The face of the target that this binder covers is a largely helical one: a greasy groove of leucines, alanines and an exposed tryptophan, ringed by lysines and arginines. The target is a bacterial site-specific integrase, possibly a single domain of it, and enzymes of this family cut and rejoin DNA at particular sequences. The binder is a 70-residue, three-helix miniprotein.

Target sequence: MLDSFAEYLRFQNRSPATVKGYCADLIAFAAWFEQSNGDELTPQRLTPTDVREYRQFLLQRGAKPATINRHLAAIRAWIAWARANGLTDYNPTNGVKDVEQQKLAPQWLDKRQQAALLKELERDLAAARTEAAKRQAVRD

Starting binder sequence: SLRTIMRILRSGVDAIPPDDPDAIIDAIDDLIDLVFYLEQENDKHPSDDIQELIQFTDQLIDELEDILNS

Predicted complex (target, then binder):
Amino acid sequence: MLDSFAEYLRFQNRSPATVKGYCADLIAFAAWFEQSNGDELTPQRLTPTDVREYRQFLLQRGAKPATINRHLAAIRAWIAWARANGLTDYNPTNGVKDVEQQKLAPQWLDKRQQAALLKELERDLAAARTEAAKRQAVRD
Amino acid sequence: SLRTIMRILRSGVDAIPPDDPDAIIDAIDDLIDLVFYLEQENDKHPSDDIQELIQFTDQLIDELEDILNS
Repeated sequence: MLDSFAEYLRFQNRSPATVKGYCADLIAFAAWFEQSNGDELTPQRLTPTDVREYRQFLLQRGAKPATINRHLAAIRAWIAWARANGLTDYNPTNGVKDVEQQKLAPQWLDKRQQAALLKELERDLAAARTEAAKRQAVRD
Repeated sequence: SLRTIMRILRSGVDAIPPDDPDAIIDAIDDLIDLVFYLEQENDKHPSDDIQELIQFTDQLIDELEDILNS
């Protein structure tokens, strides 16, 4: 099951870190789901209420907003995989909102490093938006 | 610039004590979150520079995991 999901993510061109992280996040979600509901997690059993309850569970445990949003993205990707494989035509993640997203500078860096990284990252992201608007091939 | 970002990340990773597994785990978590964010942005507006940054960040995660498992 997770091998098929990991293959799906690789087909979507996800980085190895994302594939590993999503699979770990899904394992954690499945354990929580079984504890909370008494049943094995399947795409057919999942409801929007379950997803909202998991989001709240992570909030209550003090998980960072970025981490919570990554867990939600992993669940969304898993449901997309299930729908692509005909296991369900229902999407229980529709309407489940992310938590407010924080700036994503790695926290172990000092304040000057964090500020410098975010500044340079925004410049590069802005340049990417400009190149997309021109619809030209990326040049060296 | 991309190289400035890479230099900052490399310097930060090199400063992590290799005998502090909790610090290594925390750094890995932060880097995974960064990769996730970069992939979302790259989906919206593809960029070779952002893709290279993703790959570089993946390499840093692999290095830290190797230390953790050594």

In the starting model, the binder's first helix laid I5, I8 and L9 against the target's L117, with V13 and I16 on the target's W108. The second helix ran across the middle, where D30 and D33 met the target's K64, F36 sat among Y22, N69, R70 and A73, Y37 reached L121 and L125, and E39 paired with R14. The third helix added lighter contacts, such as E65 with K20. The structures came from modelling and the effects on binding were predicted by scoring those modelled interfaces; nothing here was measured. Each candidate was compared with the incumbent, meaning the best design up to that point.

Here D29E+D33N is examined, both on the binder's second helix. D29 only grazed the target's R70, whereas D33 formed salt bridges with K64 and R70, lay against A66 and hydrogen-bonded to T67. Binding to the target was predicted to be greatly enhanced, and both edits were carried forward. E29 now hydrogen-bonded to T67, and N33 kept A66 and T67 while trading its salt bridges for a hydrogen bond to R70. The binder's D26 picked up K64. A longer acid beside a neutral amide probably shared out these polar partners better, though the pair cannot be separated.

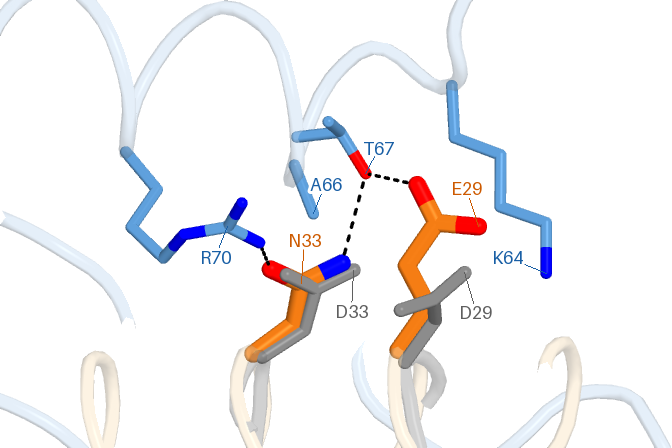
Close-up of D29E and D33N near the target's K64, A66, T67 and R70, with old side chains gray, new ones orange and target residues blue. Dashes in these pictures mark polar contacts in a single prediction; the text counts only contacts that most of the models share.

In the model of the complex, I16T+L38K changed a loop residue resting on the target's W108 and a second-helix leucine resting on L121. This candidate was predicted to bind far less favorably than the incumbent, which stayed in place. Neither new side chain could be placed reliably. The likely reason is that both edits put polar or charged groups where the target offers hydrophobic surface.

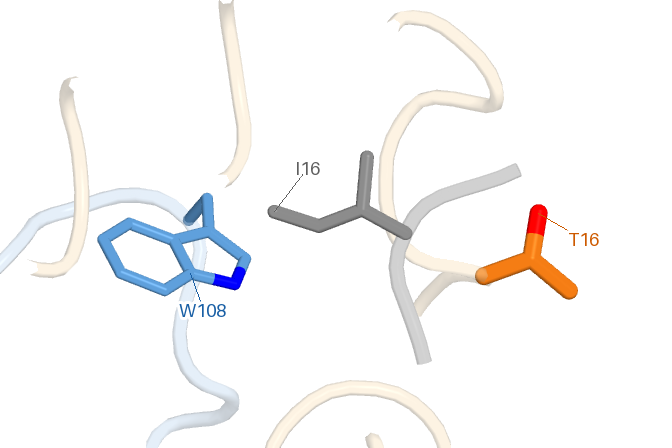
Close-up of I16T beside the target's W108, with the variant laid onto the earlier design's pose.

L2Y+N33Y vs. the incumbent: L2 gave a backbone hydrogen bond to the target's D124, and N33 touched A66 and hydrogen-bonded to T67 and R70. The prediction was much weaker binding, so neither edit was kept. Y2 held its backbone bond and also lay against D124. Y33 stayed on A66 and reached L104 and Q101, but lost T67 and R70, while E29 let go of T67 and D26 of K64. The bulkier tyrosine at 33 may have disrupted that polar network.

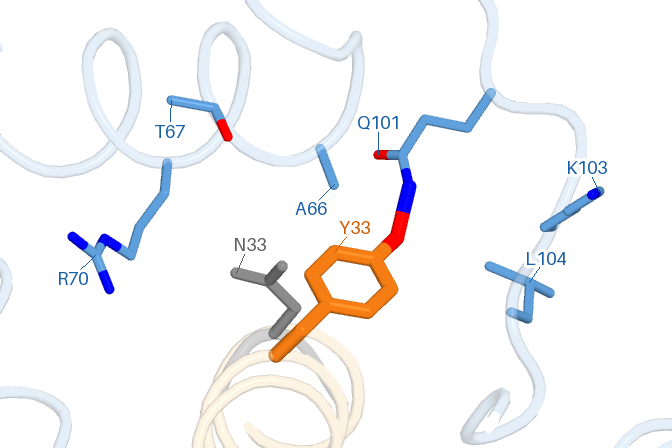
Close-up of N33Y with the target's A66, T67, R70, Q101, K103 and L104.

Mutant S1R+T4I altered the binder's N-terminal end, where the backbone of S1 hydrogen-bonded to the target's E120 and the side chain of T4 lay against the same residue. Target binding was predicted to be enhanced, a plain gain, and both edits joined the incumbent. R1 found no lasting partner and I4 stayed on E120. Nearby, the binder's R3 formed a salt bridge with D124, although L2 lost its backbone bond there and D49 came close to D124 with the same charge. The new opposite-charge pair may have helped; which edit mattered is unknown.

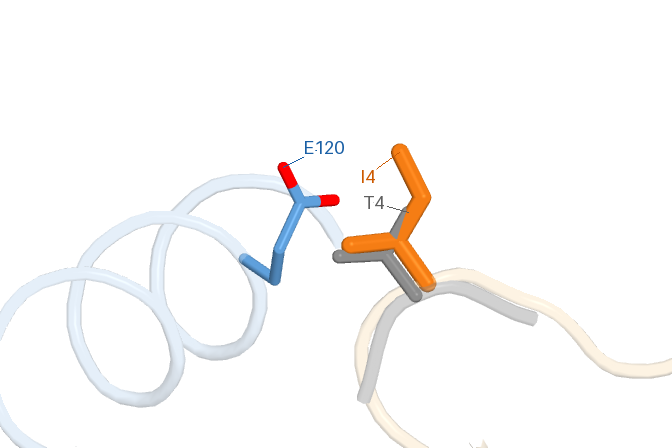
Close-up of T4I beside the target's E120.

Here V13E+E41S is examined. V13 covered the target's W108, and E41 lay along L125. Binding was predicted to be strongly diminished, and the incumbent stood. Both replacements merely grazed their old partners. Gains elsewhere, with L34 reaching L104 and D49 no longer crowding D124, did not compensate. An acid is a poor substitute for a greasy side chain against tryptophan, which probably contributed.

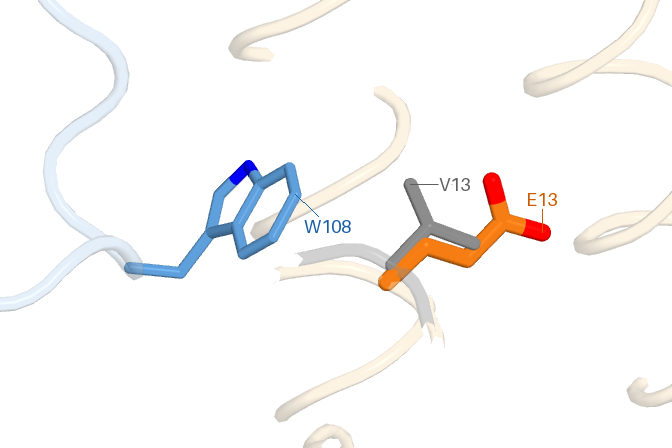
Close-up of V13E beside the target's W108.

In the modelled complex, I8R+E39H replaced an isoleucine set among the target's Q113, A116 and L117, and a glutamate that paired with R14 and hydrogen-bonded to T18 and the backbone of S15. The candidate was predicted to bind far less favorably than the incumbent, and was dropped. Neither new side chain settled into a dependable position. Arginine brings charge to a mostly hydrophobic pocket, and histidine lacks glutamate's full negative charge for R14, so either could be at fault.

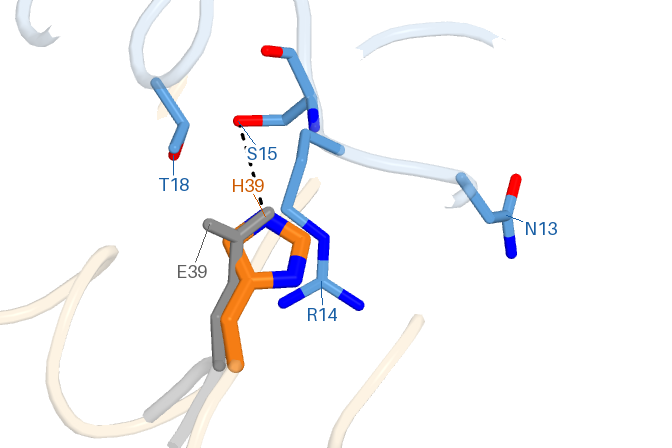
Close-up of E39H with the target's N13, R14, S15 and T18.

I4Q+D43E vs. the incumbent: I4 rested on the target's E120 and D43 made a salt bridge with R14. The computed result was weaker, by a plain margin, and the incumbent was unchanged. Q4 still touched E120 and E43 still paired with R14, but the binder's D58 lost its hydrogen bond to the backbone of A17. The contacts at the edited sites do not explain the drop.

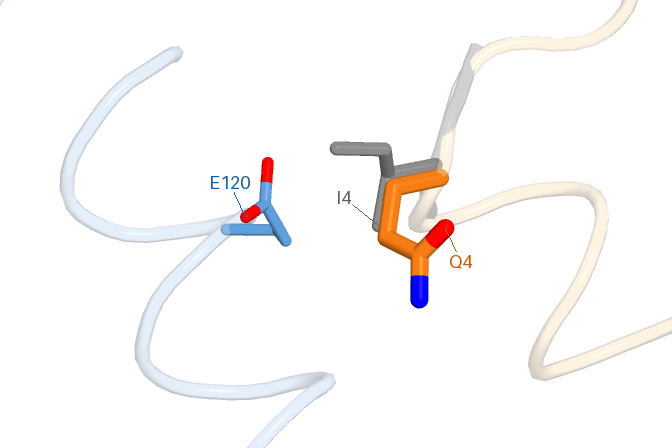
Close-up of I4Q beside the target's E120.

Mutant L9W+H45F enlarged a first-helix leucine on the target's L117 and swapped a loop histidine lying against A128, R129 and A132. Target binding was predicted to be greatly diminished, and neither edit was retained. Both aromatics kept those same neighbors, and E29 gained a salt bridge with R70, yet the backbone of G12 lost its hydrogen bond to W108. A tryptophan at 9 may simply be too large for the space.

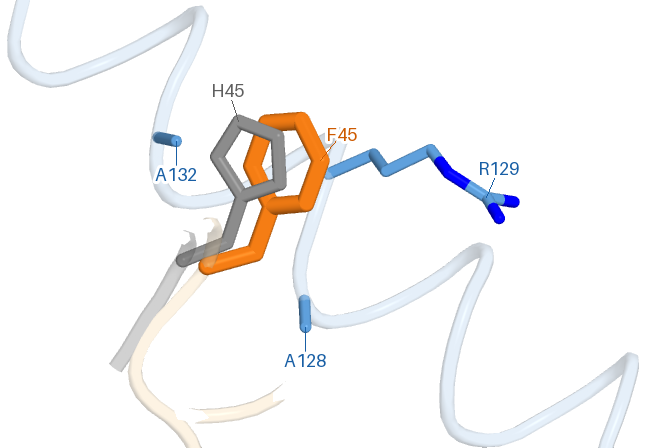
Close-up of H45F with the target's A128, R129 and A132.

Here L9F+L31Y is examined: L9 lay on the target's L117 and L31 on W108. Binding was predicted to be much reduced, leaving the incumbent as it was. F9 and Y31 held their partners, and E29 and E41 formed salt bridges with R70 and R129. Against that, R3 lost D124, V13 lost W108, and I8 exchanged Q113 for L109. The added bulk may have shifted the first helix.

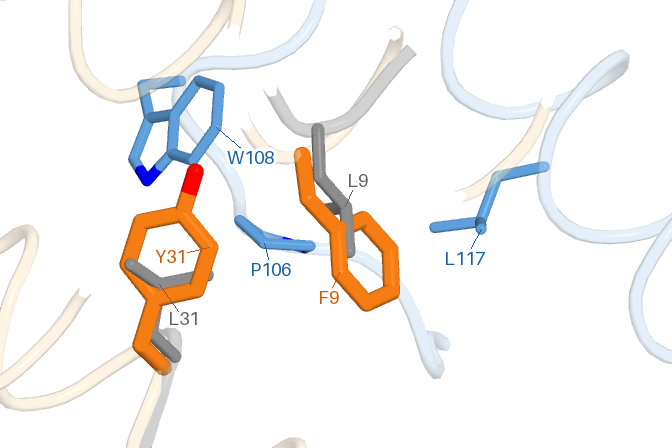
Close-up of L9F and L31Y with the target's P106, W108 and L117.

In the modelled complex, D30M+E39D changed two acids of the second helix. D30 bridged to the target's K64, hydrogen-bonded to the backbone of Q107 and lay against P106, Q107 and W108; E39 held R14, S15 and T18. The candidate was predicted to bind far less favorably than the incumbent, which remained. Neither new side chain had a trustworthy placement. Methionine cannot replace the charge facing K64, and aspartate is shorter than glutamate, so both edits are suspects.

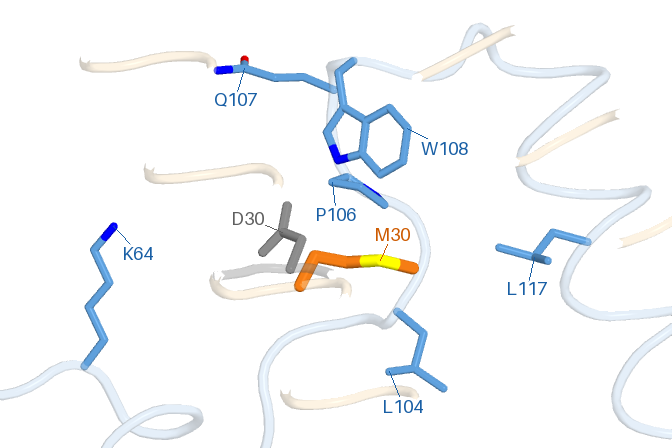
Close-up of D30M with the target's K64, L104, P106, Q107, W108 and L117.

D26E+I54F vs. the incumbent: D26 made a salt bridge with the target's K64, and I54 only skimmed S15. Much weaker, according to the prediction, so the edits were set aside. E26 kept its salt bridge and F54 found no stable contact. The losses lay elsewhere: R3 from D124, the backbone of G12 from W108, and Y37 from L121. Why these edits would cause them is not clear from the contacts.

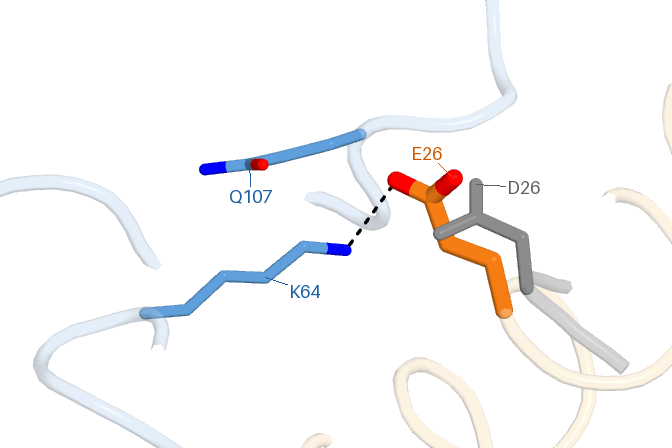
Close-up of D26E with the target's K64 and Q107.

Mutant L38W+E41I placed larger or greasier groups on the second helix, where L38 just brushed the target's L121 and E41 lay along L125. Target binding was predicted to be strongly diminished, and the incumbent held. W38 now sat firmly on L121 and I41 stayed on L125, but I5 lost L121, L9 lost L117 and the backbone of G12 lost W108. The large tryptophan may have pushed the first helix out of place.

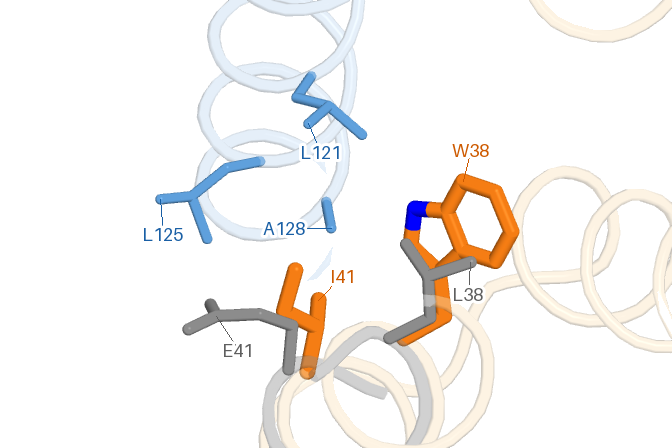
Close-up of L38W and E41I with the target's L121, L125 and A128.

Here I5K+D58W is examined. I5 was buried against the target's L117, E120 and L121, and D58 hydrogen-bonded to the backbone of A17. Binding was predicted to fall sharply, and neither edit was adopted. Neither replacement could be positioned with confidence. A lysine near E120 might seem attractive, but its charge is probably poorly suited to the two leucines.

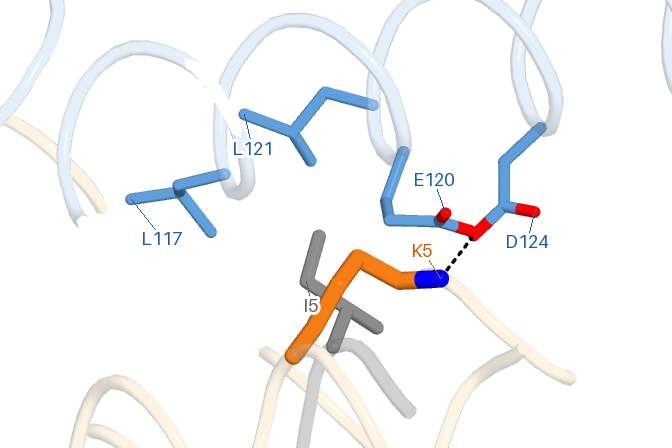
Close-up of I5K with the target's L117, E120, L121 and D124.

In the modelled complex, D30G+E65F removed two acids: D30, with its links to the target's K64, P106, Q107 and W108, and E65, which paired with K20. The candidate was predicted to bind far less favorably than the incumbent, so the latter stayed. G30 only skirted P106 and W108, and F65 touched nothing steadily, although the binder's D62 took over K20. Glycine has no side chain to meet K64, a likely part of the loss.

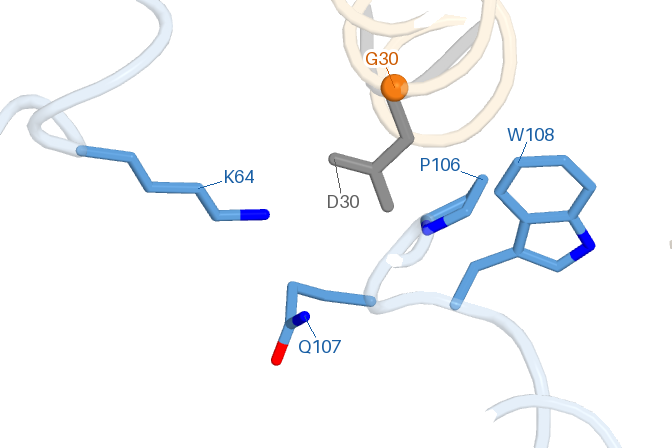
Close-up of D30G with the target's K64, P106, Q107 and W108.

N33S+Y37E vs. the incumbent: N33 touched the target's A66, T67 and R70, and Y37 lay against K103, L121 and L125. The predicted binding was much weaker, and the incumbent was kept. S33 retained only a hydrogen bond to R70, while E37 gave up its old neighbors for one to Q101. A new salt bridge between E29 and R70 did not make up for this. Exchanging an aromatic ring for a charge beside two leucines was probably costly.

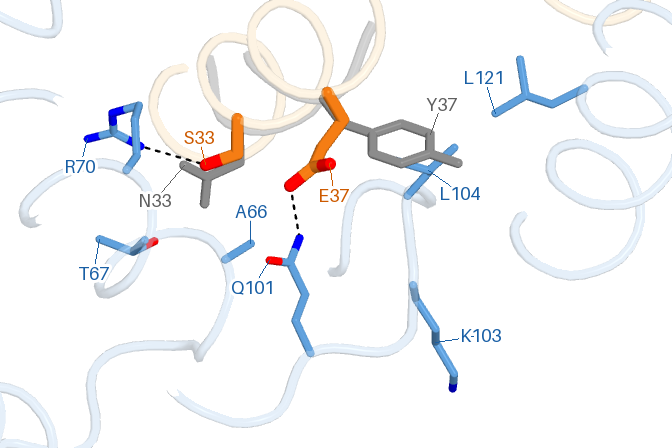
Close-up of N33S and Y37E with the target's A66, T67, R70, Q101, K103, L104 and L121.

Mutant I32T+E39R affected the binder's contact with the target's R70, made by I32, and the E39 cluster around R14, S15 and T18. Target binding was predicted to be greatly diminished, and nothing was carried over. T32 stayed on R70. R39 hydrogen-bonded to S15 and T18 but lost the salt bridge with R14, as expected when a positive charge faces another.

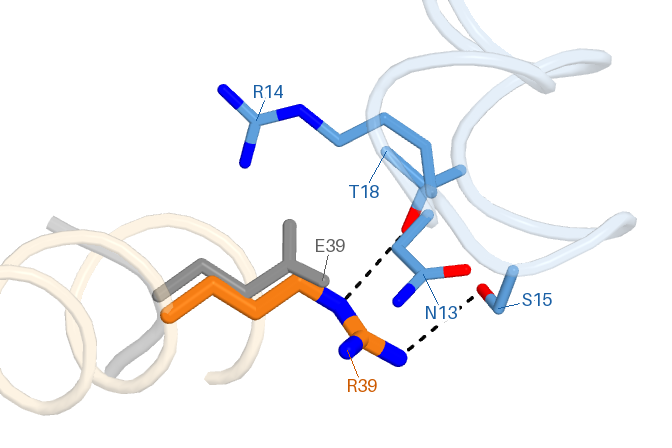
Close-up of E39R with the target's N13, R14, S15 and T18.

Here R3Q+E41S is examined. R3 held the target's D124 through a salt bridge, and E41 lay along L125. Binding was predicted to be markedly reduced, so the incumbent stood. Q3 made no lasting contact and S41 barely reached L125; Y37 also came away from L121. Neutral glutamine cannot form the salt bridge with D124, which may account for some of the loss.

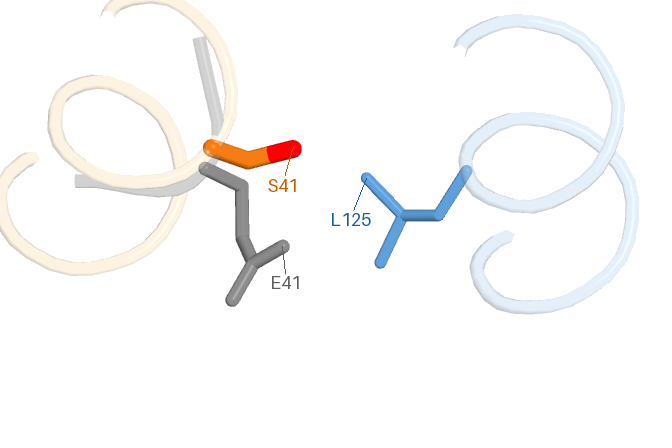
Close-up of E41S beside the target's L125.

The best design overall was therefore the start plus D29E, D33N, S1R and T4I, and it was predicted to bind far better than the starting binder.

Final binder sequence: RLRIIMRILRSGVDAIPPDDPDAIIDAIEDLINLVFYLEQENDKHPSDDIQELIQFTDQLIDELEDILNS

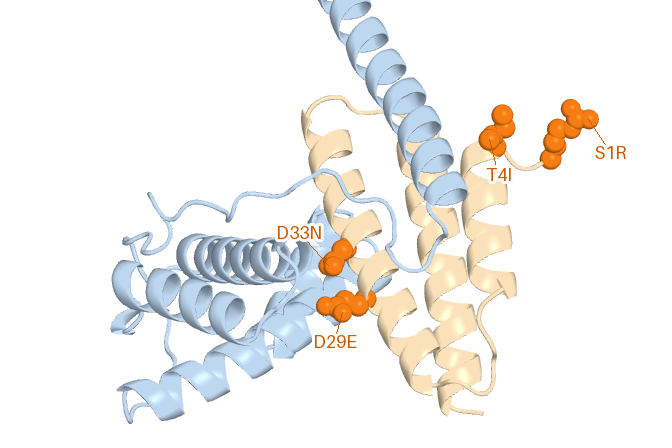
The whole final complex, with the target pale blue, the binder pale orange and the side chains that differ from the start shown as orange spheres.

What this target wants, as far as the predictions go, is a greasy first helix and a carefully charged second one. They favor compact aliphatic residues at binder positions 5, 8, 9, 13 and 16, facing the target's L117, L121 and W108. Candidates with charged or polar groups at 5, 8, 13 or 16 fared badly, as did both with larger aromatics at 9. Isoleucine at 4 appeared in a gain and glutamine there in a loss, each alongside another edit. Tyrosine at 37 suits the leucines it meets, and glutamate there is best avoided.

On the second helix, the predictions favor acids at 26, 30 and 39 to answer the target's K64 and R14. At 39, histidine, aspartate and arginine all came with large losses, so both charge and length may matter. Glutamate at 29 with asparagine at 33 is the favored pairing around T67 and R70; tyrosine and serine at 33 both accompanied losses. Glutamate at 41 is also worth keeping, since serine and isoleucine did no better, and arginine at 3 offers D124 an opposite charge. Because every candidate carried two edits, these are leanings for single positions, not proofs. Keeping a contact was also no guarantee: several candidates held their local partners and were still predicted to bind worse.